User: The target is a host attachment family protein from Neorhizobium galegae.

Target sequence: MQVPQNTVIAVADGKKLSLFQTEGDAVNVKLKAMPSAETYSSEIFSGGHHSSGSVNPHDSQQNEDAFSSGVADILNKLVRDGKIKSLVVVAALGTLGDMRKSYHKSLSDILVGELDKDLTGHSLQDIEKALAAA

Starting minibinder: SSMEVYIFMFFLYFNAKQLARRYPGNPRARELERLARAARDAVDAGRDPRALAPELRRALEEVIGDPRLEFLAGMKQELLKNFDEAMRAAQ

The two are predicted to dock like this:
Amino acid sequence: MQVPQNTVIAVADGKKLSLFQTEGDAVNVKLKAMPSAETYSSEIFSGGHHSSGSVNPHDSQQNEDAFSSGVADILNKLVRDGKIKSLVVVAALGTLGDMRKSYHKSLSDILVGELDKDLTGHSLQDIEKALAAA
Amino acid sequence: SSMEVYIFMFFLYFNAKQLARRYPGNPRARELERLARAARDAVDAGRDPRALAPELRRALEEVIGDPRLEFLAGMKQELLKNFDEAMRAAQ
């Protein structure tokens, strides 16, 4: 896909968010990580999920749904404040669907594209290739 | 940058809320959630959350040092380092 300059790329799953910003031009998309994005996890106190065996799948899905809604709320706020002017979201289809439920019109108006791939934890080069191939 | 502090405060609040939900009788987890919510609300309102940073750090330290949450003891230096780095980046 063609990605405008100064586009934010949000790569998410139900537990993590990474943000990148485009450099270069629309033909030779290069990404840089936004400094704090790779530390963003819903599981910084995850030691509570140790071998107790008490976590059930329903609770895990509710946490992932809440995280997806929270990411959309972050993005809505950043768009409203003018900090994001062009956006691409990269996530598995279910995560994209959950996030769309929370998008404000202002975010939808500047959403350049969506990529149905779970690329969390992938390298910048992998993400660049996936965007170029889309 | 203000974007970095906003995102960090949101994630701190999300995680503190999950901890307090997991351990509902723990007053230290509850206090961390309360302060993290206040910091998130301040950023959402366009206010500087760094005024809450000393209280937040102290609340985080008390959660990490809680003997009922001993699994956090091995994470102490990483959690505090990440907090301090986020507060420095917000300047």

All structures and binding effects here are computed predictions, not measurements.

What happens with binder edits F8Y, in helix 1, and L72I, in a loop?

Model: Predicted binding is about unchanged, so the starting design remains the template, the best so far. The pose shifts: Y8 rests on target P35, whereas F8 only grazed target Y40, and I72 trades target F45 for I44.

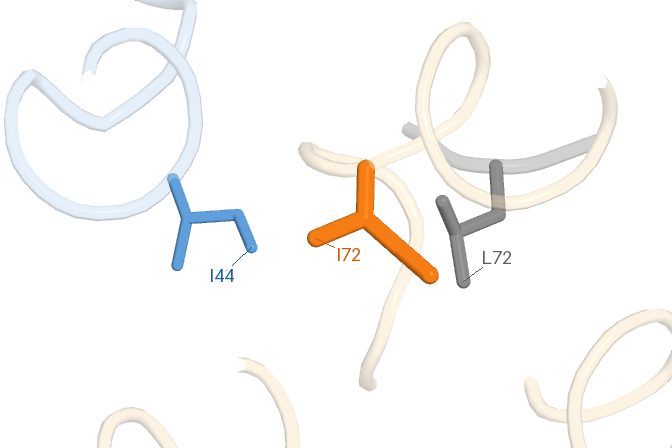
L72I near target I44, with the old binder laid onto the new pose, the old side chain gray, the new one orange and the target blue. The close-ups each come from a single predicted structure, whose polar contacts are dashed; the text follows the consensus of the predictions, so the two can differ.

User: And the loop edits S2E and F71N?

Model: The design ranks about the same, and neither is kept. E2 turns a hydrogen bond with target K83 into a salt bridge, while N71 mostly gives up the ring's packing on target G47 and G48. The effects may cancel, or both may be minor.

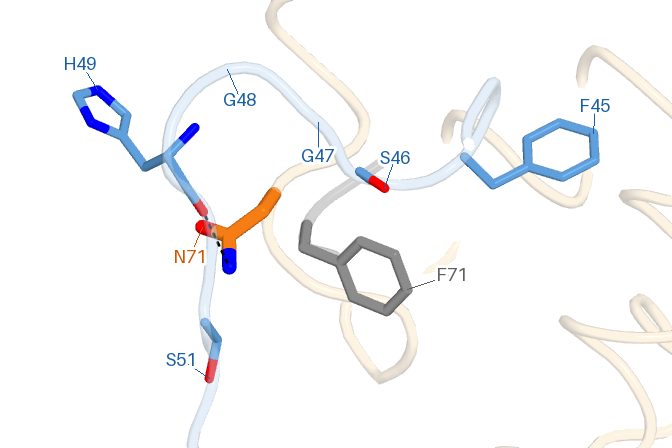
F71N beside target F45, G47, G48 and H49.

User: What about F10M in helix 1, with F71L?

Model: Predicted affinity decreases. M10 keeps target I74 but loses G70, and L71 moves to target F45, which binder L60 and L72 leave. A flat ring may cover the surface over a glycine better than methionine does, though either edit could be responsible.

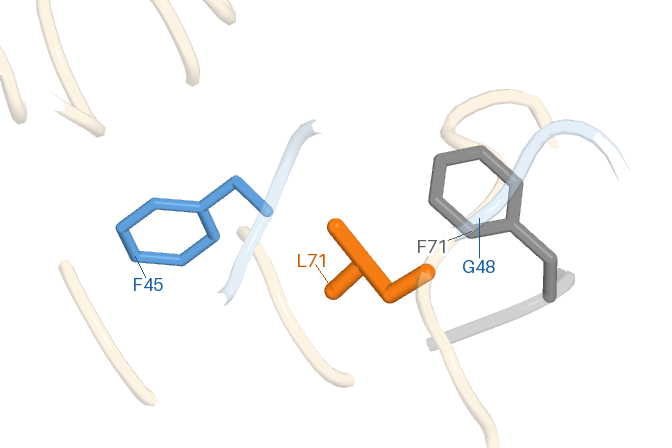
F71L with target F45 and G48, the old binder laid onto the new pose.

User: How do R22G in helix 1 and L79K in helix 4 fare?

Model: The modelled interaction gets weaker. G22 loses the hydrogen bond to target H49. K79 touches target I44 and bonds to its backbone, but lets go of F45. Plausible costs are a helix loosened by glycine and a charge beside hydrophobic side chains.

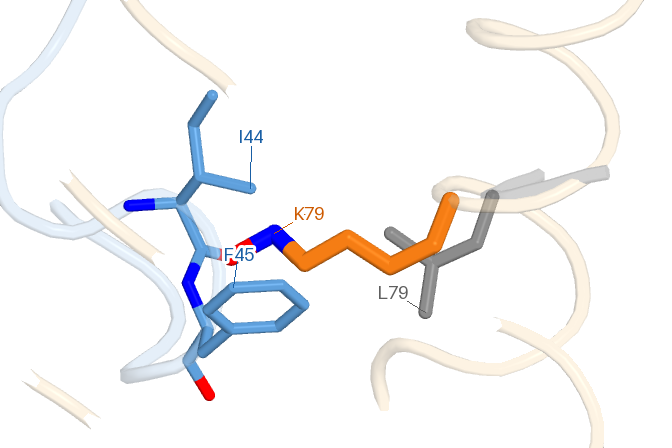
L79K next to target I44 and F45.

User: What do F14N in helix 1 and V43W in helix 2 do?

Model: This pair ranks worse, with no reliable pose to inspect. In the template, F14 lies against target S42, A66 and F67, a patch that small, polar asparagine would probably cover poorly. V43 only brushed target K77, but tryptophan's bulk could also be disruptive.

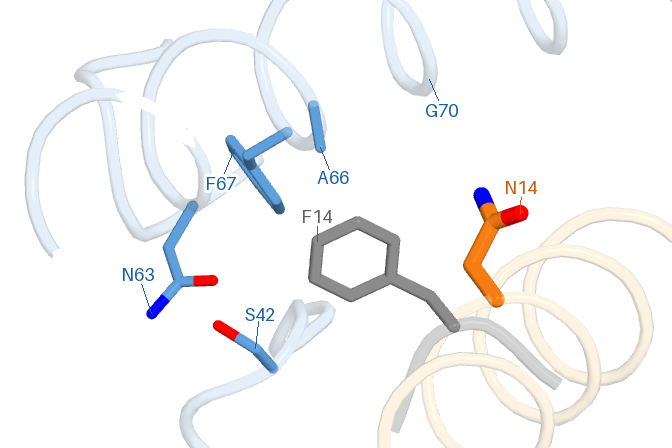
F14N with target S42, A66 and F67.

User: Suppose helix 1 takes F11L and Q18H.

Model: Predicted binding is reduced. L11 keeps target Y40 and F67 and swaps L17 for I74. H18 hydrogen-bonds to target N63, which Q18 hardly reached. Meanwhile, binder N15 loses its bonds to the backbone of target E43 and I44. These contacts don't single out a cause.

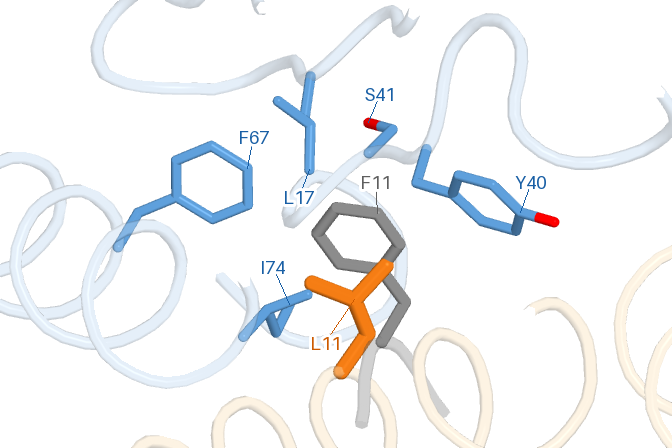
F11L among target L17, Y40, F67 and I74.

User: What about Y6V in helix 1 and L60W in helix 3?

Model: Predicted affinity barely moves, and the template stays. V6 touches target K77 and L78 instead of I74 and K77, while W60 switches from target F45 to I44. Position 6 seems able to do without a ring.

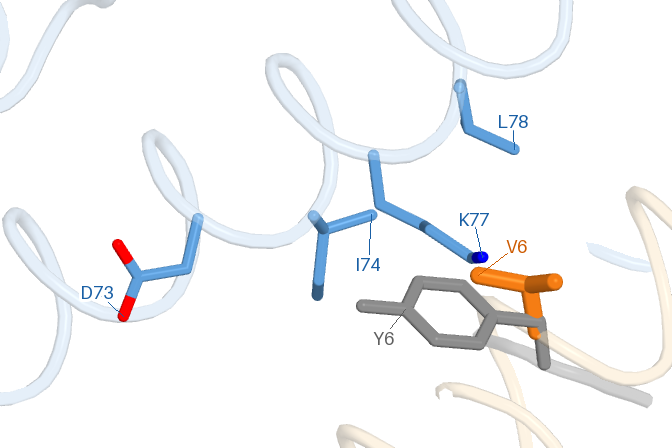
Y6V near target I74, K77 and L78.

User: And F11L paired with F14Y?

Model: The ranking is about level, so the pair is set aside. In a shifted pose, L11 meets target A37, Y40 and I74. Y14 leaves the patch around target F67 for F45 and I74, and hydrogen-bonds to D73. The new contacts may offset the lost ones.

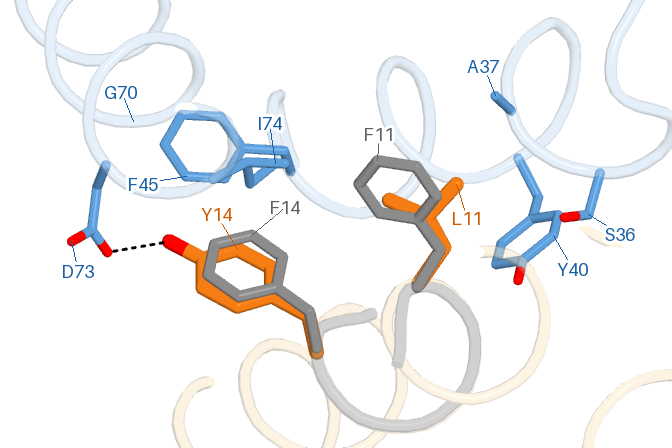
F11L and F14Y with target A37, Y40, F45, D73 and I74, the old binder laid onto the new pose.

User: What follows from F10H and R21Q, both in helix 1?

Model: The modelled interaction gets weaker, and the pose moves. H10 leaves target G70 and I74 for K77, and Q21 loses arginine's hydrogen bond to target N63. Both steps replacing F10 fare worse, which suggests its hydrophobic ring matters, although each includes another edit.

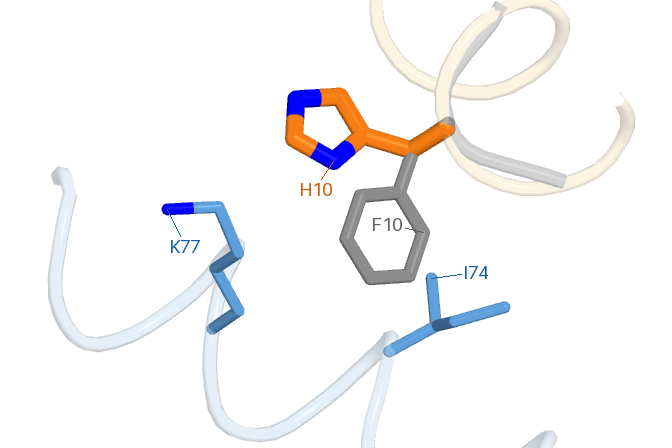
F10H near target I74 and K77, the old binder laid onto the new pose.

User: How about R22Q, with M75Q in helix 4?

Model: Predicted binding is essentially unchanged, and neither carries forward. Q22 leans on target H49 without the hydrogen bond, so that bond looks dispensable. Q75, like the methionine, only skims the target around I44.

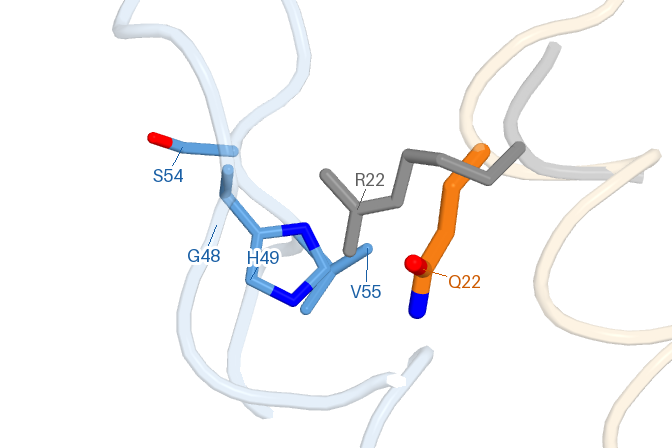
R22Q beside target G48 and H49.

User: What do A51V in helix 3 and L69F in a loop do?

Model: The design ranks much like the template, which stays. Neither position holds a steady contact with the target before or after, so the extra hydrophobic bulk probably has nothing there to cover.

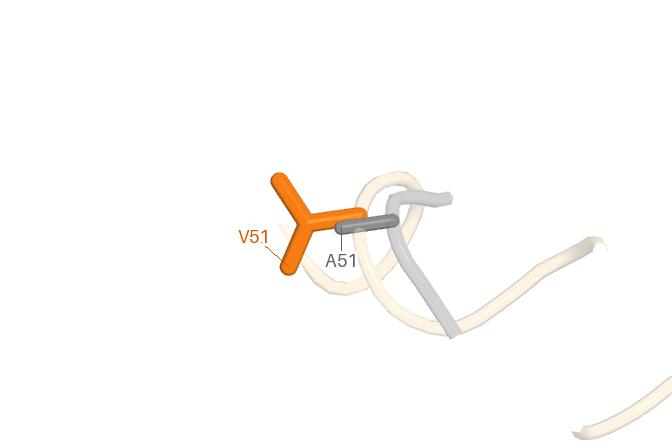
A51V, with no target residue close enough to draw.

User: And N15R with R21Y in helix 1?

Model: Predicted affinity decreases sharply, and no dependable pose emerges. In the template, N15 sits against target S42, I44 and F45 and bonds to the backbone of S41, E43 and I44. Long, charged arginine may not fit there. Replacing R21 also removes the side chain that bonded to target N63, so the blame could be shared.

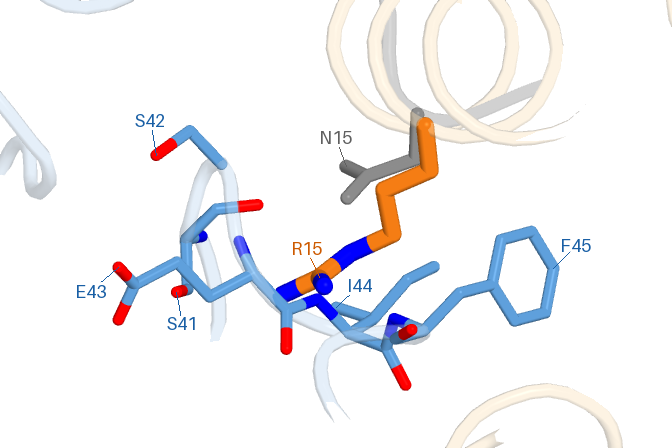
N15R beside target S41 through F45, the variant laid onto the earlier design's pose.

User: What happens with Y6K and I7L in helix 1?

Model: The modelled interaction stays about as strong, so the template holds. K6 exchanges packing on target I74 and K77 for a salt bridge with D81. L7 keeps target Y40 and reaches L19 and I74 instead of L78, apparently a comparable hydrophobic fit.

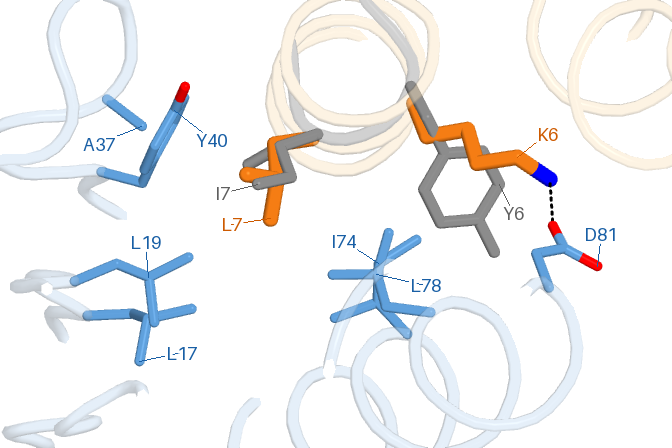
I7L and Y6K with target L19, Y40, I74, L78 and D81.

User: How does F11M do with D44S in helix 2?

Model: Predicted binding is about unchanged, and neither is adopted. M11 retains target L17, Y40 and F67 and adds I74, suggesting that a flexible hydrophobic chain can stand in for the ring. S44 makes a backbone hydrogen bond with target K77, which D44 scarcely touched.

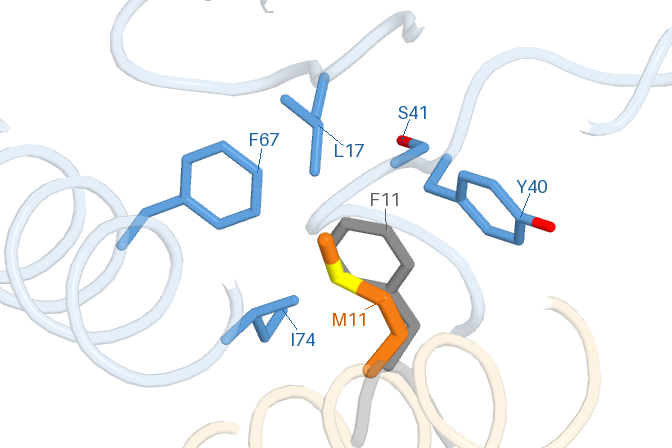
F11M among target L17, Y40, F67 and I74.

User: What about M3L and N15E in helix 1?

Model: The variant ranks worse. L3 keeps target M34 but loses L78 and K83. E15 replaces asparagine's backbone bonds with one to target S46. Shorter reach at position 3 could cost packing, and a longer, charged residue at 15 may again fit poorly.

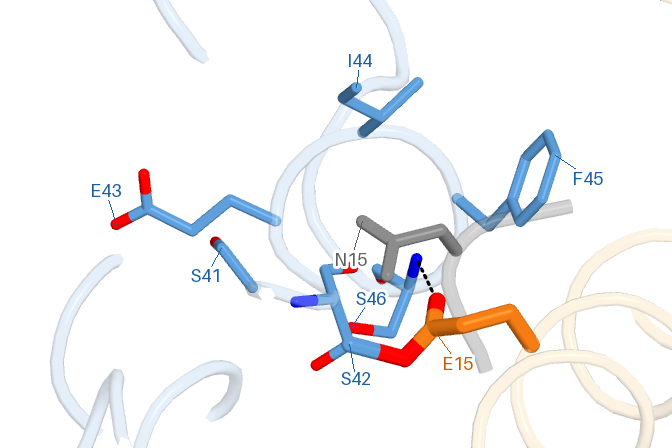
N15E alongside target S41 through S46.

User: And Y6I, with Y23H in a loop?

Model: Predicted affinity increases greatly, and this becomes the template. I6 packs on target K77 and L78, leaving I74, while binder F10 gains target D73 and K77. H23 has no steady contact, where tyrosine grazed target G48. Isoleucine may let helix 1 settle better, but valine touched the same residues with no gain in its step, so the contacts don't fully explain this, and Y23H may contribute.

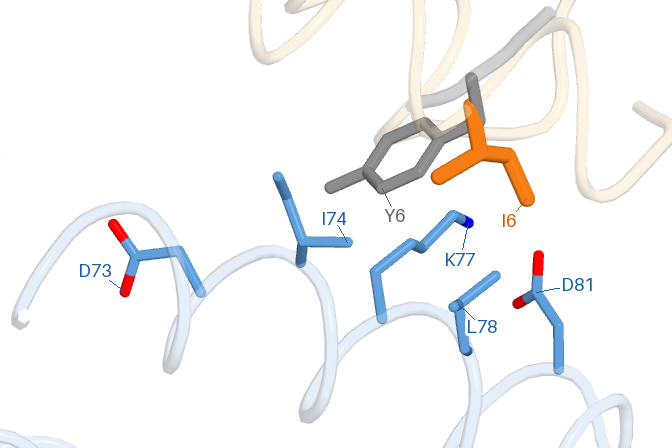
Y6I near target I74, K77 and L78.

User: On that template, what do F8R and F11L do?

Model: Predicted binding is improved, and both join the template. R8 has no steady contact, where F8 brushed target Y40. L11 keeps target Y40 and F67 but releases L17 and I74. Binder E4 gains a hydrogen bond to target S36, while binder N15 loses its backbone bonds to target E43 and I44.

Arginine may suit a largely exposed position better than phenylalanine. F11L has now appeared in worse, level and better designs, so its effect probably depends on the accompanying edits.

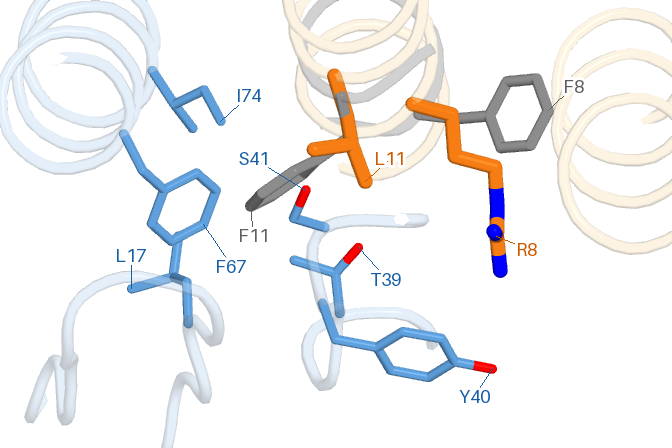
F11L and F8R with target L17, Y40, F67 and I74.

User: What about L69N in the loop and L79F in helix 4?

Model: This ranks about the same, so neither is kept. Position 69 still makes no steady contact. As the pose shifts, F79 leaves target I44 to pack on Y40 and form a backbone hydrogen bond with it, while binder L11 loses that tyrosine. It looks like an even trade.

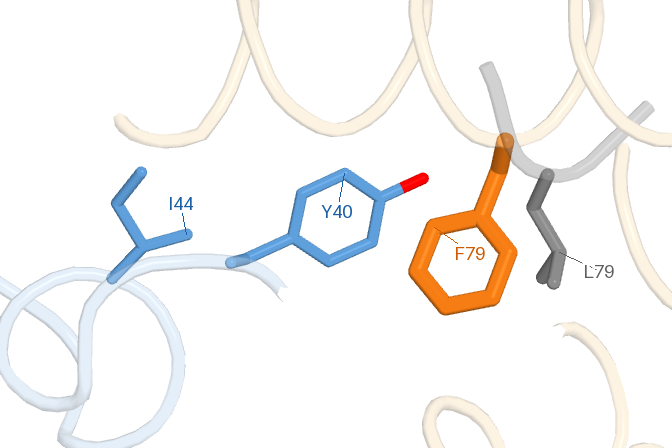
L79F with target Y40 and I44.

User: Which design is best overall?

Model: The one carrying Y6I, F8R, F11L and Y23H. It ranks far better than the start, and its interface is predicted with confidence.

Its sequence: SSMEVIIRMFLLYFNAKQLARRHPGNPRARELERLARAARDAVDAGRDPRALAPELRRALEEVIGDPRLEFLAGMKQELLKNFDEAMRAAQ

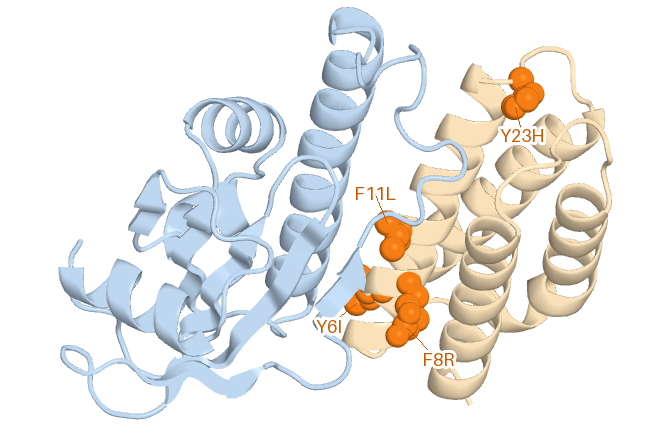
The final complex, with the target pale blue, the binder pale orange and side chains that differ from the start as orange spheres.

User: What does this target want from a binder?

Model: The predictions favor a hydrophobic face on helix 1. Binder M3, I6 and I7 gather around target L78, F10 covers target I74, and L11 and F14 share target F67. Rings look preferable at 10 and 14, while aliphatic chains serve at 6, 7 and 11. Binder L19, M75 and L79 add nonpolar cover for target I44 and F45.

Polar contacts border this face: binder E4 with target S36, Q18 with N63, R22 with D59, and D44 with K77 and R80. Compact, neutral N15 against target S42 seems worth keeping, although its original backbone bonds appear dispensable.

Since every step pairs edits, the cautions are inferences. The predictions disfavor designs with long charged residues at 15, polar replacements for F10 or F14, or glycine at 22 together with lysine at 79. An added salt bridge or hydrogen bond is no guarantee of better predicted binding.